# Mutating an antibody against a bacterial glyoxalase-family protein

The target is a bacterial protein of the glyoxalase/bleomycin resistance/extradiol dioxygenase family.

Target sequence: MIAVTHYSAVPEVGVQTMPRNPPEGMPRITSCAYYSDPDAAITWLKQAYGFEERLKLADDAGKTIHAELSYKDGLIMVGPSCSEEKKTSPATLDGQFTQGMYIYVDDVDGHCEKTRSAGGEIVMEPVDMFWGDRVYRTLDPEGHLWVFSTHKHDVPMDQM

Starting antibody Fv, with each chain numbered sequentially (H: heavy, L: light, target residues unprefixed): VH: EVQLLESGGGLVQPGGSLRLSCAASGFNFKLHIMSWVRQAPGKGLEWVSAIGRKGSSTYYADSVKGRFTISRDNSKNTLYLQMNSLRAEDTAVYYCARLPFTPGYENGLWGRGTLVTVSS VL: QSVLTQPPSVSAAPGQKVTISCSGSSSNIGSTYVSWYQQLPGTAPKLLIYDNMLRASGIPDRFSGSKSGTSATLGITGLQTGDEADYYCGTKDSSLDEYVFGGGTKLTVL

Structure prediction before any mutation:
Amino acid sequence: MIAVTHYSAVPEVGVQTMPRNPPEGMPRITSCAYYSDPDAAITWLKQAYGFEERLKLADDAGKTIHAELSYKDGLIMVGPSCSEEKKTSPATLDGQFTQGMYIYVDDVDGHCEKTRSAGGEIVMEPVDMFWGDRVYRTLDPEGHLWVFSTHKHDVPMDQM
Amino acid sequence: EVQLLESGGGLVQPGGSLRLSCAASGFNFKLHIMSWVRQAPGKGLEWVSAIGRKGSSTYYADSVKGRFTISRDNSKNTLYLQMNSLRAEDTAVYYCARLPFTPGYENGLWGRGTLVTVSS
Amino acid sequence: QSVLTQPPSVSAAPGQKVTISCSGSSSNIGSTYVSWYQQLPGTAPKLLIYDNMLRASGIPDRFSGSKSGTSATLGITGLQTGDEADYYCGTKDSSLDEYVFGGGTKLTVL
């Protein structure tokens, strides 16, 4: 895994301050999705899911080695797959997942149609779940599972 | 429009061979496990075979092991079933299907089927 | 002789309700997720229910599914003559490493 430091403004000479932990704009927990082609994936995720690019680092050849995509107050990391580090894309798996992303959006039905129009593979159409969320499930071009939801109503635990 | 279209069925004598094809369109074929399911005349559904996304994992019902070979060509969005040493009991409509091997997926897409008749 | 057992037939009048059972074992229904399929006469099967109880897109809410232990149930309310069909349950079986179907249930709407 490439250790990524955020190169925000560093205090000038003369005053040493304690760095913020985590750095400004970073959540305490962040997941990383690995892609065989992270450049194509970043472009597609921005178009299809409405993610915004917060940071992208490239090697000397211009290939992405690390990226951060945000959605409102949420953030995910994107990086290249690497067989030597045992980081893999779902594109190389025969139907197995080790994680799925669960993301709240304002209008899950509209978000699903945007994803469909961008060529996303909808594997579960929007449906109301017993816990009060309206949920759809989709695969990106490399087969990562993304789950999008809009919270419709609170359901007390004793009524589940 | 999501479609599965089978072809290659027909009349064959016992001991003969047929190759079925299934053309997929309207979805990202390479991201899905695919299956063949058959239905003998007047009988229920019988799962025959499945193949993983890349084609490296294959699964067969005991009744067809050693005689049938499932394969796929993701560049052509096509699923295949090579059927050898056919028996009268293999007479059925053969469906290409996307079955729910993965929980949480709205799988259950079926083609319209192709008839295989094994008769002397 | 199906791995999953369904009644061979059920019947009810239009407007009534019916349930169709599917009995299996700990290696299939007891540890996996059940789907239900409708096969109208002369047509290919169509998905009704997946993940035990989720309706497929376009399926009206008068179709429902549930699972308890090693058994699953398809419920159909407000029966219509167009519901006359064969109904199959299906699931993965972990001990066989296969997908398995029930023997099918013919629904007649009198």
């Amino acid at each position: 895994m490439i250790a990524v430091t955020h190169y925000s403004a560093v205090p000038e000479v003369g005053v040493q301050t304690m760095p913020r932990n985590p750095p400004e704009g970073m959540p305490r927990i962040t997941s990383c999705a690995y892609y065989s082609d992270p450049d194509a994936a970043i472009t597609w995720l921005k178009q299809a899911y409405g993610f915004e690019e917060r940071l992208k680092l490239a090697d000397d050849a211009g290939k992405t080695i690390h990226a951060e995509l945000s959605y409102k107050d949420g953030l995910i990391m994107v990086g290249p797959s690497c067989s030597e580090e045992k980081k893999t894309s779902p594109a190389t798996l025969d139907g197995q997942f080790t994680q799925g992303m669960y993301i709240y959006v304002d209008d899950v039905d509209g978000h699903c149609e945007k994803t469909r129009s961008a060529g996303g593979e909808i594997v579960m159409e929007p449906v109301d779940m017993f816990w009060g969320d309206r949920v759809y499930r989709t695969l990106d071009p490399e087969g990562h599972l993304w789950v999008f939801s809009t919270h419709k109503h609170d359901v007390p635990m004793d009524q589940m | 429009e999501v479609q599965l279209l089978e072809s290659g069925g027909g009349l064959v004598q016992p001991g003969g061979s047929l190759r079925l094809s299934c053309a997929a369109s309207g979805f990202n074929f390479k991201l899905h496990i695919m299956s063949w399911v058959r239905q003998a005349p007047g009988k229920g559904l019988e799962w025959v075979s499945a193949i993983g996304r890349k084609g490296s994992s294959t699964y067969y019902a005991d009744s067809v092991k050693g005689r049938f070979t499932i394969s796929r060509d993701n560049s052509k969005n096509t699923l295949y079933l090579q059927m050898n040493s056919l028996r009268a009991e293999d007479t059925a409509v053969y469906y290409c299907a996307r079955l729910p091997f993965t929980p949480g997926y709205e799988n259950g897409l079926w083609g319209r089927g192709t008839l295989v008749t094994v008769s002397s | 002789q199906s791995v999953l057992t369904q009644p061979p037939s059920v019947s009810a009048a239009p407007g009534q309700k019916v349930t169709i059972s599917c009995s299996g074992s700990s290696s299939n229904i007891g540890s996996t997720y059940v789907s239900w399929y409708q096969q109208l006469p002369g047509t290919a099967p169509k998905l009704l229910i997946y993940d035990n109880m989720l309706r497929a897109s376009g399926i009206p809410d008068r179709f429902s599914g549930s699972k308890s232990g090693t058994s699953a149930t398809l419920g159909i309310t407000g029966l219509q003559t167009g519901d006359e069909a064969d109904y199959y349950c299906g699931t993965k079986d972990s001990s066989l490493d296969e997908y398995v179907f029930g023997g099918g249930t013919k629904l007649t709407v009198l």

All structures here are computed, and every verdict on binding comes from a prediction of the interface, not from a measurement.

## 1. H:G104Y

With H:G104Y, the modelled interface deteriorated. In the starting design, this CDR-H3 glycine hydrogen-bonded through its backbone to R137, on a target strand. The variant could not be placed reliably, so the tyrosine's contacts were unknown. A large ring may have been hard to accommodate where the backbone came so close to the target. The starting design remained the incumbent, the best so far.

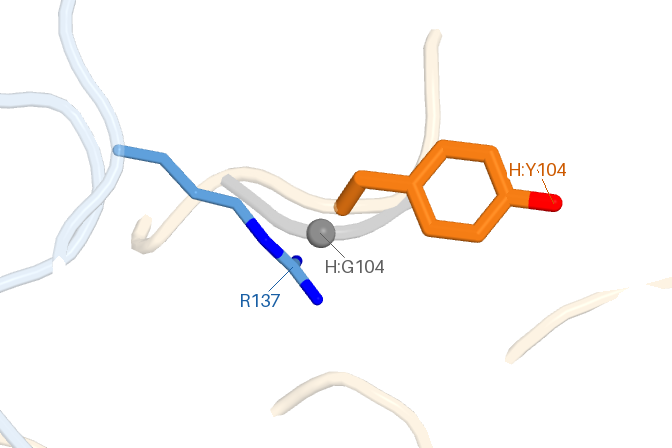
H:G104Y near R137, with the old residue in gray, the new one in orange and the target in blue. These views use one predicted model apiece and draw its polar contacts as dashes; the text counts only contacts that most of the models share.

## 2. H:E106R

H:E106R was predicted to weaken binding and was dropped. The CDR-H3 glutamate had formed a backbone-to-backbone hydrogen bond with target V123. Arginine has the same backbone groups, yet the variant found no convincing binding position. That bond alone did not explain the result, though reversing the charge in a loop that also met the positive R137 may have contributed.

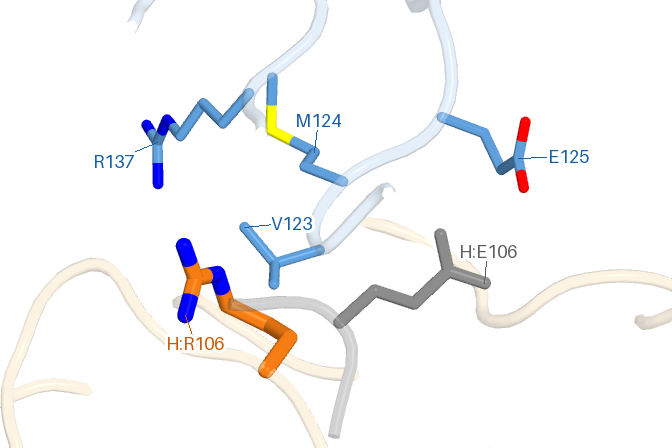
H:E106R with target V123, M124, E125 and R137.

## 3. H and L framework: L:Y50K

Predicted affinity decreased with L:Y50K. This framework tyrosine, just before CDR-L2, had rested against target M124, and the lysine variant's placement was uncertain. An aromatic ring offers methionine a broad surface, which a flexible, charged lysine probably could not replace. The tyrosine stayed.

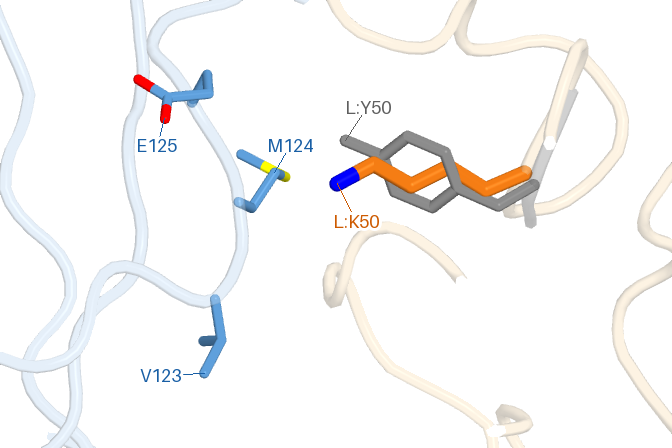
L:Y50K laid onto the earlier design's pose, with target V123, M124 and E125.

## 4. H:G52R

The H:G52R variant ranked worse than the incumbent. The CDR-H2 glycine had only grazed target D94, and although arginine can pair with aspartate, no dependable model of the complex emerged. Neighboring CDR-H2 residues already surrounded D94 with hydrogen bonds, so a long side chain may have disturbed that arrangement. Glycine was kept.

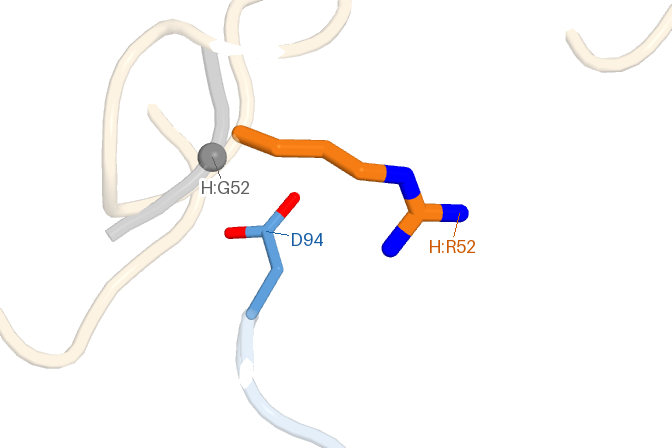
H:G52R beside target D94.

## 5. H:I33N, L:D51Y and L:S57N

Together, H:I33N, L:D51Y and L:S57N were predicted to weaken binding, and none was retained. H:I33 in CDR-H1 had only brushed D94, as L:S57 in CDR-L2 had brushed E125. L:D51, also in CDR-L2, had formed a salt bridge with R137. Removing that negative charge was a plausible cause, but the variant had no trustworthy pose and the mutations were not tested separately.

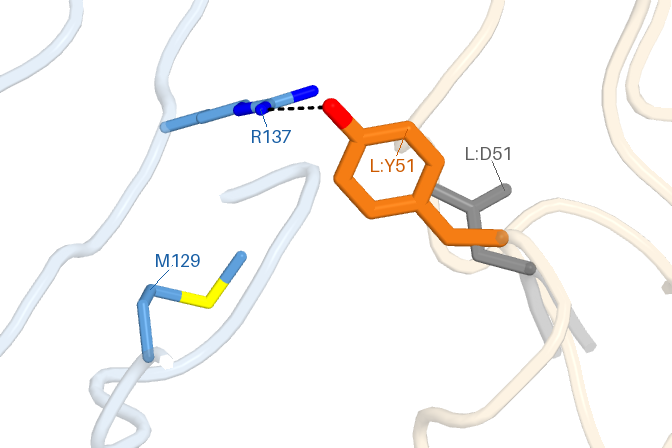
L:D51Y with target M129 and R137.

## 6. H:S57Y

H:S57Y lowered predicted affinity and was set aside. The CDR-H2 serine had nestled against D94, in a target loop, hydrogen-bonding to it through both backbone and side chain. With tyrosine, the prediction did not settle on a binding mode. Tyrosine also has a hydroxyl, but holds it much farther from the backbone, probably too far to do the same job.

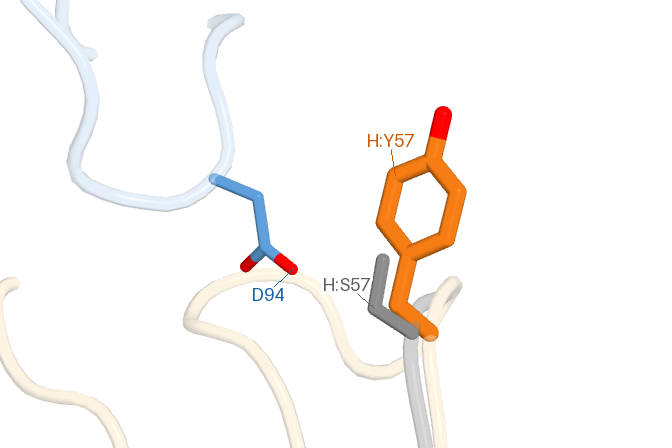
H:S57Y beside target D94.

## 7. H:G104S

The modelled interface deteriorated with H:G104S, so the glycine stayed. Serine could in principle have preserved the backbone hydrogen bond to R137, but the variant's position on the target was unresolved. Since serine is small, bulk alone seemed an incomplete explanation for the tyrosine result. Glycine's backbone freedom may have helped this loop.

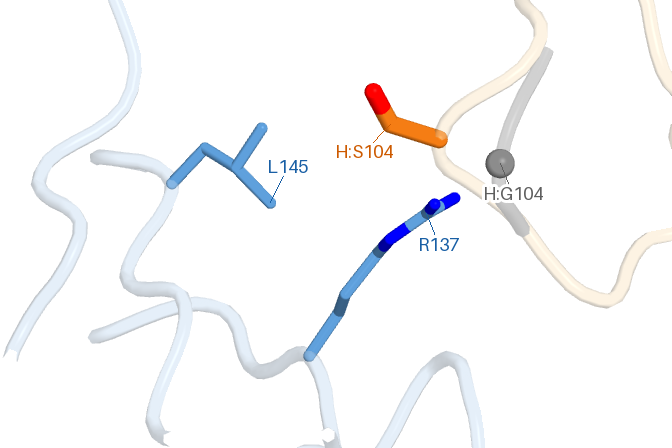
H:G104S with target R137 and L145.

## 8. H:K30R

H:K30R was predicted to strengthen binding. The CDR-H1 lysine had made only glancing contact with P141, in a target loop, whereas arginine hydrogen-bonded to that residue's backbone. Nearby, H:N28 gained hydrogen bonds to the G119 backbone and to E121.

The charge was unchanged, so the benefit probably came from arginine's longer reach and its guanidinium group, a good donor to backbone carbonyls. This variant became the incumbent.

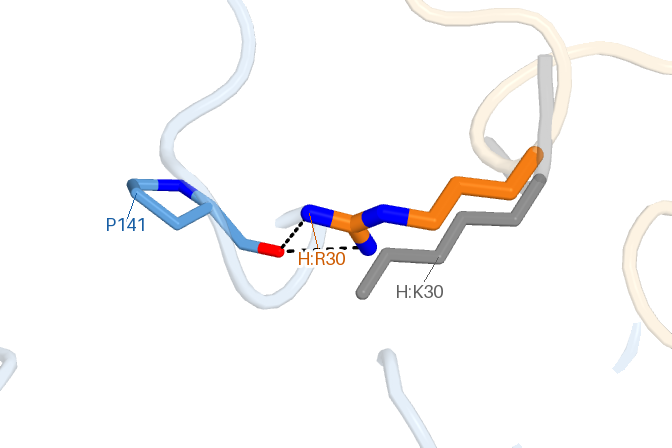
H:K30R beside target P141.

## 9. H:N28I, H:K54N and H:Y105F

Combining H:N28I, H:K54N and H:Y105F improved the modelled interface, and all three were carried forward.

In CDR-H1, H:I28 gave up the asparagine's side-chain hydrogen bonds to G119 and E121, but kept its backbone bond and its packing with E121. In CDR-H2, H:N54 no longer leaned on T92, in a target helix, but retained the backbone bond to D94. In CDR-H3, H:F105 preserved the tyrosine's contacts with F97, V123 and L139 and added L145.

A ring without a hydroxyl plausibly suited that hydrophobic patch, although no mutation could be credited individually.

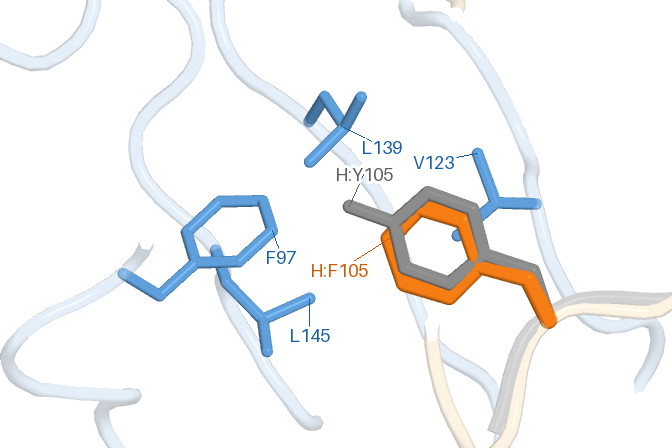
H:Y105F among target F97, V123, L139 and L145.

## 10. H:R53K, H:R98H and H:P103I

Predicted affinity decreased sharply with H:R53K, H:R98H and H:P103I, and the set was discarded. In the incumbent, H:R53 in CDR-H2 had bonded to D94 through its backbone and lain against G95. In CDR-H3, H:R98 and H:P103 had been only at the edge of contact with E121 and R137, respectively.

The variant could not be docked with any certainty. Those modest contacts did not explain so large a drop. The two CDR-H3 mutations may have reshaped the loop, but that was not tested separately.

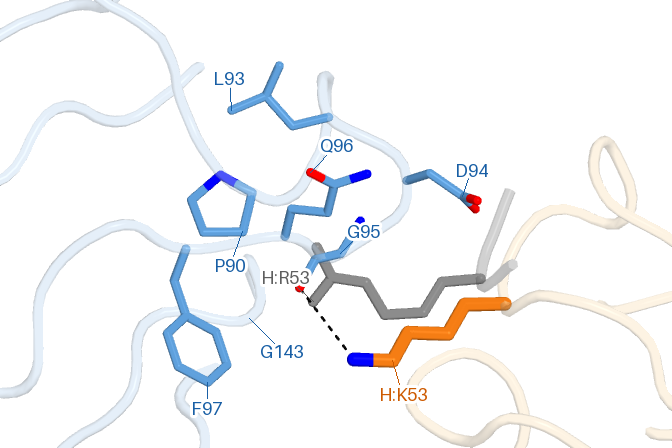
H:R53K with target P90, L93, D94, G95, Q96, F97 and G143.

## 11. H:I33V, H:G104D and L:Y50W

The variant carrying H:I33V, H:G104D and L:Y50W ranked worse. H:D104 kept the backbone bond to R137, added a salt bridge to it and touched L145, while H:P103 gained a backbone bond to R137. L:W50 rested on M124 as the tyrosine had.

However, the shorter H:V33 lost the isoleucine's contact with G95. Packing also disappeared between H:L31 and E121, H:R53 and G95, and H:F105 and L145.

Position H:104 could therefore hold a side chain in the model, but the scattered packing losses may have outweighed the new polar contacts. The responsible mutation remained unclear, and the incumbent stood.

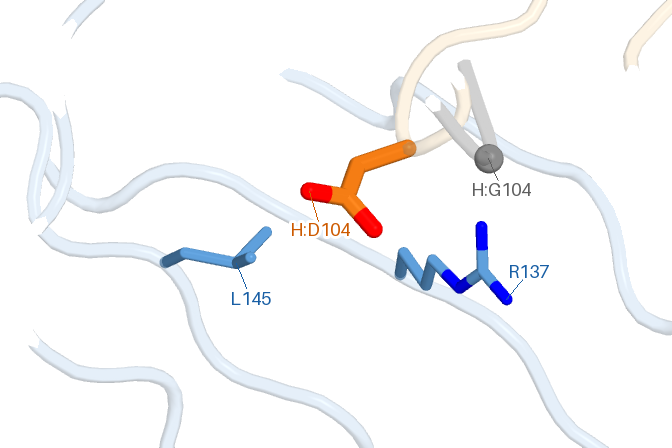
H:G104D with target R137 and L145.

## 12. L:Y50K

Tried on the current incumbent, L:Y50K was predicted to weaken binding greatly. The tyrosine had still been lying against M124, and lysine again left the complex without a reliable pose. The same direction of change in two backgrounds suggested that this contact favored an aromatic surface over a positive charge. The mutation was rejected.

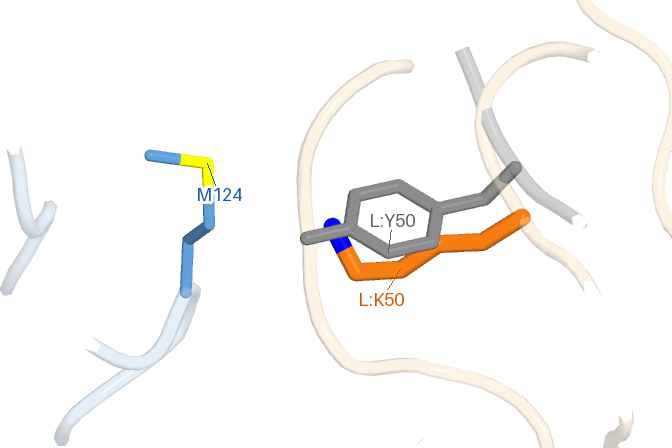
L:Y50K beside target M124.

## 13. L:L54R

Under L:L54R, the modelled interface deteriorated. The CDR-L2 leucine had only skimmed M124 and M129, while arginine packed against M129. Meanwhile, L:Y50 lost its contact with M124, and H:R53 its contact with G95. The longer, charged side chain may have shifted the antibody, gaining one methionine at the expense of more useful packing. Leucine was retained.

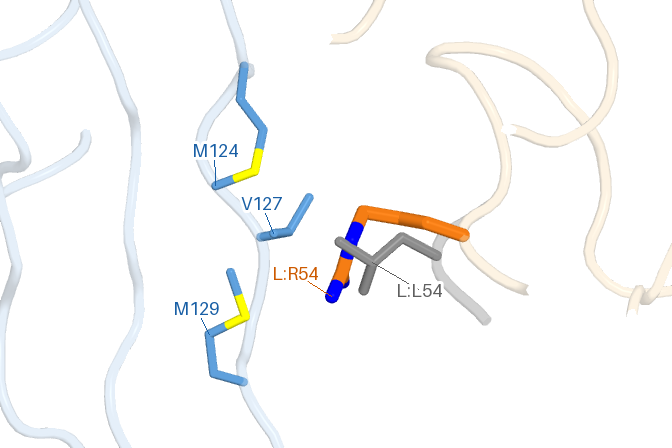
L:L54R with target M124, V127 and M129.

## 14. H:R53P

Predicted affinity increased with H:R53P, which became the incumbent. The arginine had made a backbone hydrogen bond to D94 and lain against G95. Proline, which has no backbone NH to donate, lacked that bond but packed against both D94 and G95. Its neighbor H:N54 gained a hydrogen bond to the backbone of A91.

The rigid ring may have held CDR-H2 in a shape that fitted this target loop. A positive charge here appeared dispensable.

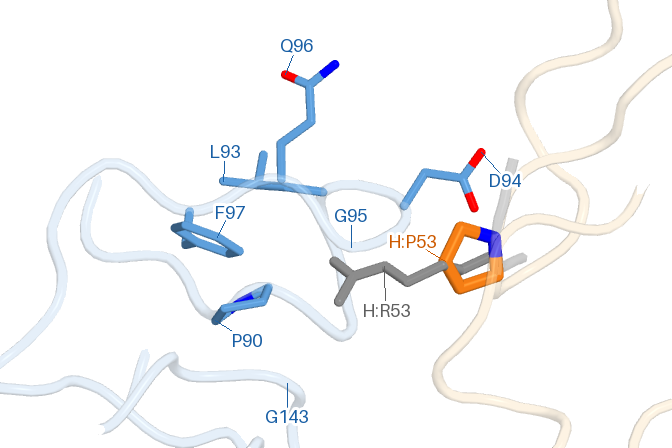
H:R53P with target P90, L93, D94, G95, Q96, F97 and G143.

## The best design and what the target wants

The best design carried H:N28I, H:K30R, H:R53P, H:K54N and H:Y105F, with the light chain unchanged. It ranked far better than the start, although confidence in its predicted interface was only moderate.

Final sequence: VH: EVQLLESGGGLVQPGGSLRLSCAASGFIFRLHIMSWVRQAPGKGLEWVSAIGPNGSSTYYADSVKGRFTISRDNSKNTLYLQMNSLRAEDTAVYYCARLPFTPGFENGLWGRGTLVTVSS VL: QSVLTQPPSVSAAPGQKVTISCSGSSSNIGSTYVSWYQQLPGTAPKLLIYDNMLRASGIPDRFSGSKSGTSATLGITGLQTGDEADYYCGTKDSSLDEYVFGGGTKLTVL

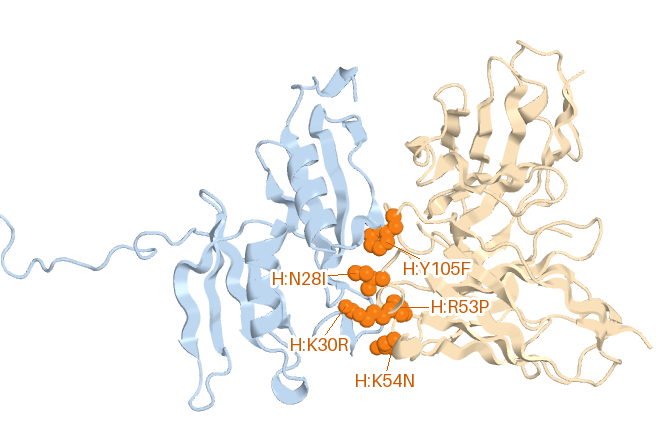
The final complex, with the target in pale blue, the antibody in pale orange and the mutated side chains as orange spheres.

Around D94 and G95, the predictions favored a compact CDR-H2: glycine at H:52, proline at H:53, and small polar residues at H:54, H:56 and H:57, with backbone and side-chain hydrogen bonds converging on D94. Near P141, they favored arginine at H:30 to reach the target backbone. E121 was held by the H:I28 backbone, a hydrogen bond from H:H32 and a salt bridge from H:R98.

On the target strands, the preferred design placed an aromatic ring at H:105 against F97, V123, L139 and L145, with H:L31 also covering L139 and another ring at L:50 against M124. H:G104 and H:E106 supplied backbone bonds to R137 and V123, and no tested replacement improved on either.

The predictions argued against bulky residues at H:52 and H:57, tyrosine or serine at H:104, and new positive charges at H:106, L:50 and L:54. They also gave no reason to trade existing packing for a new salt bridge.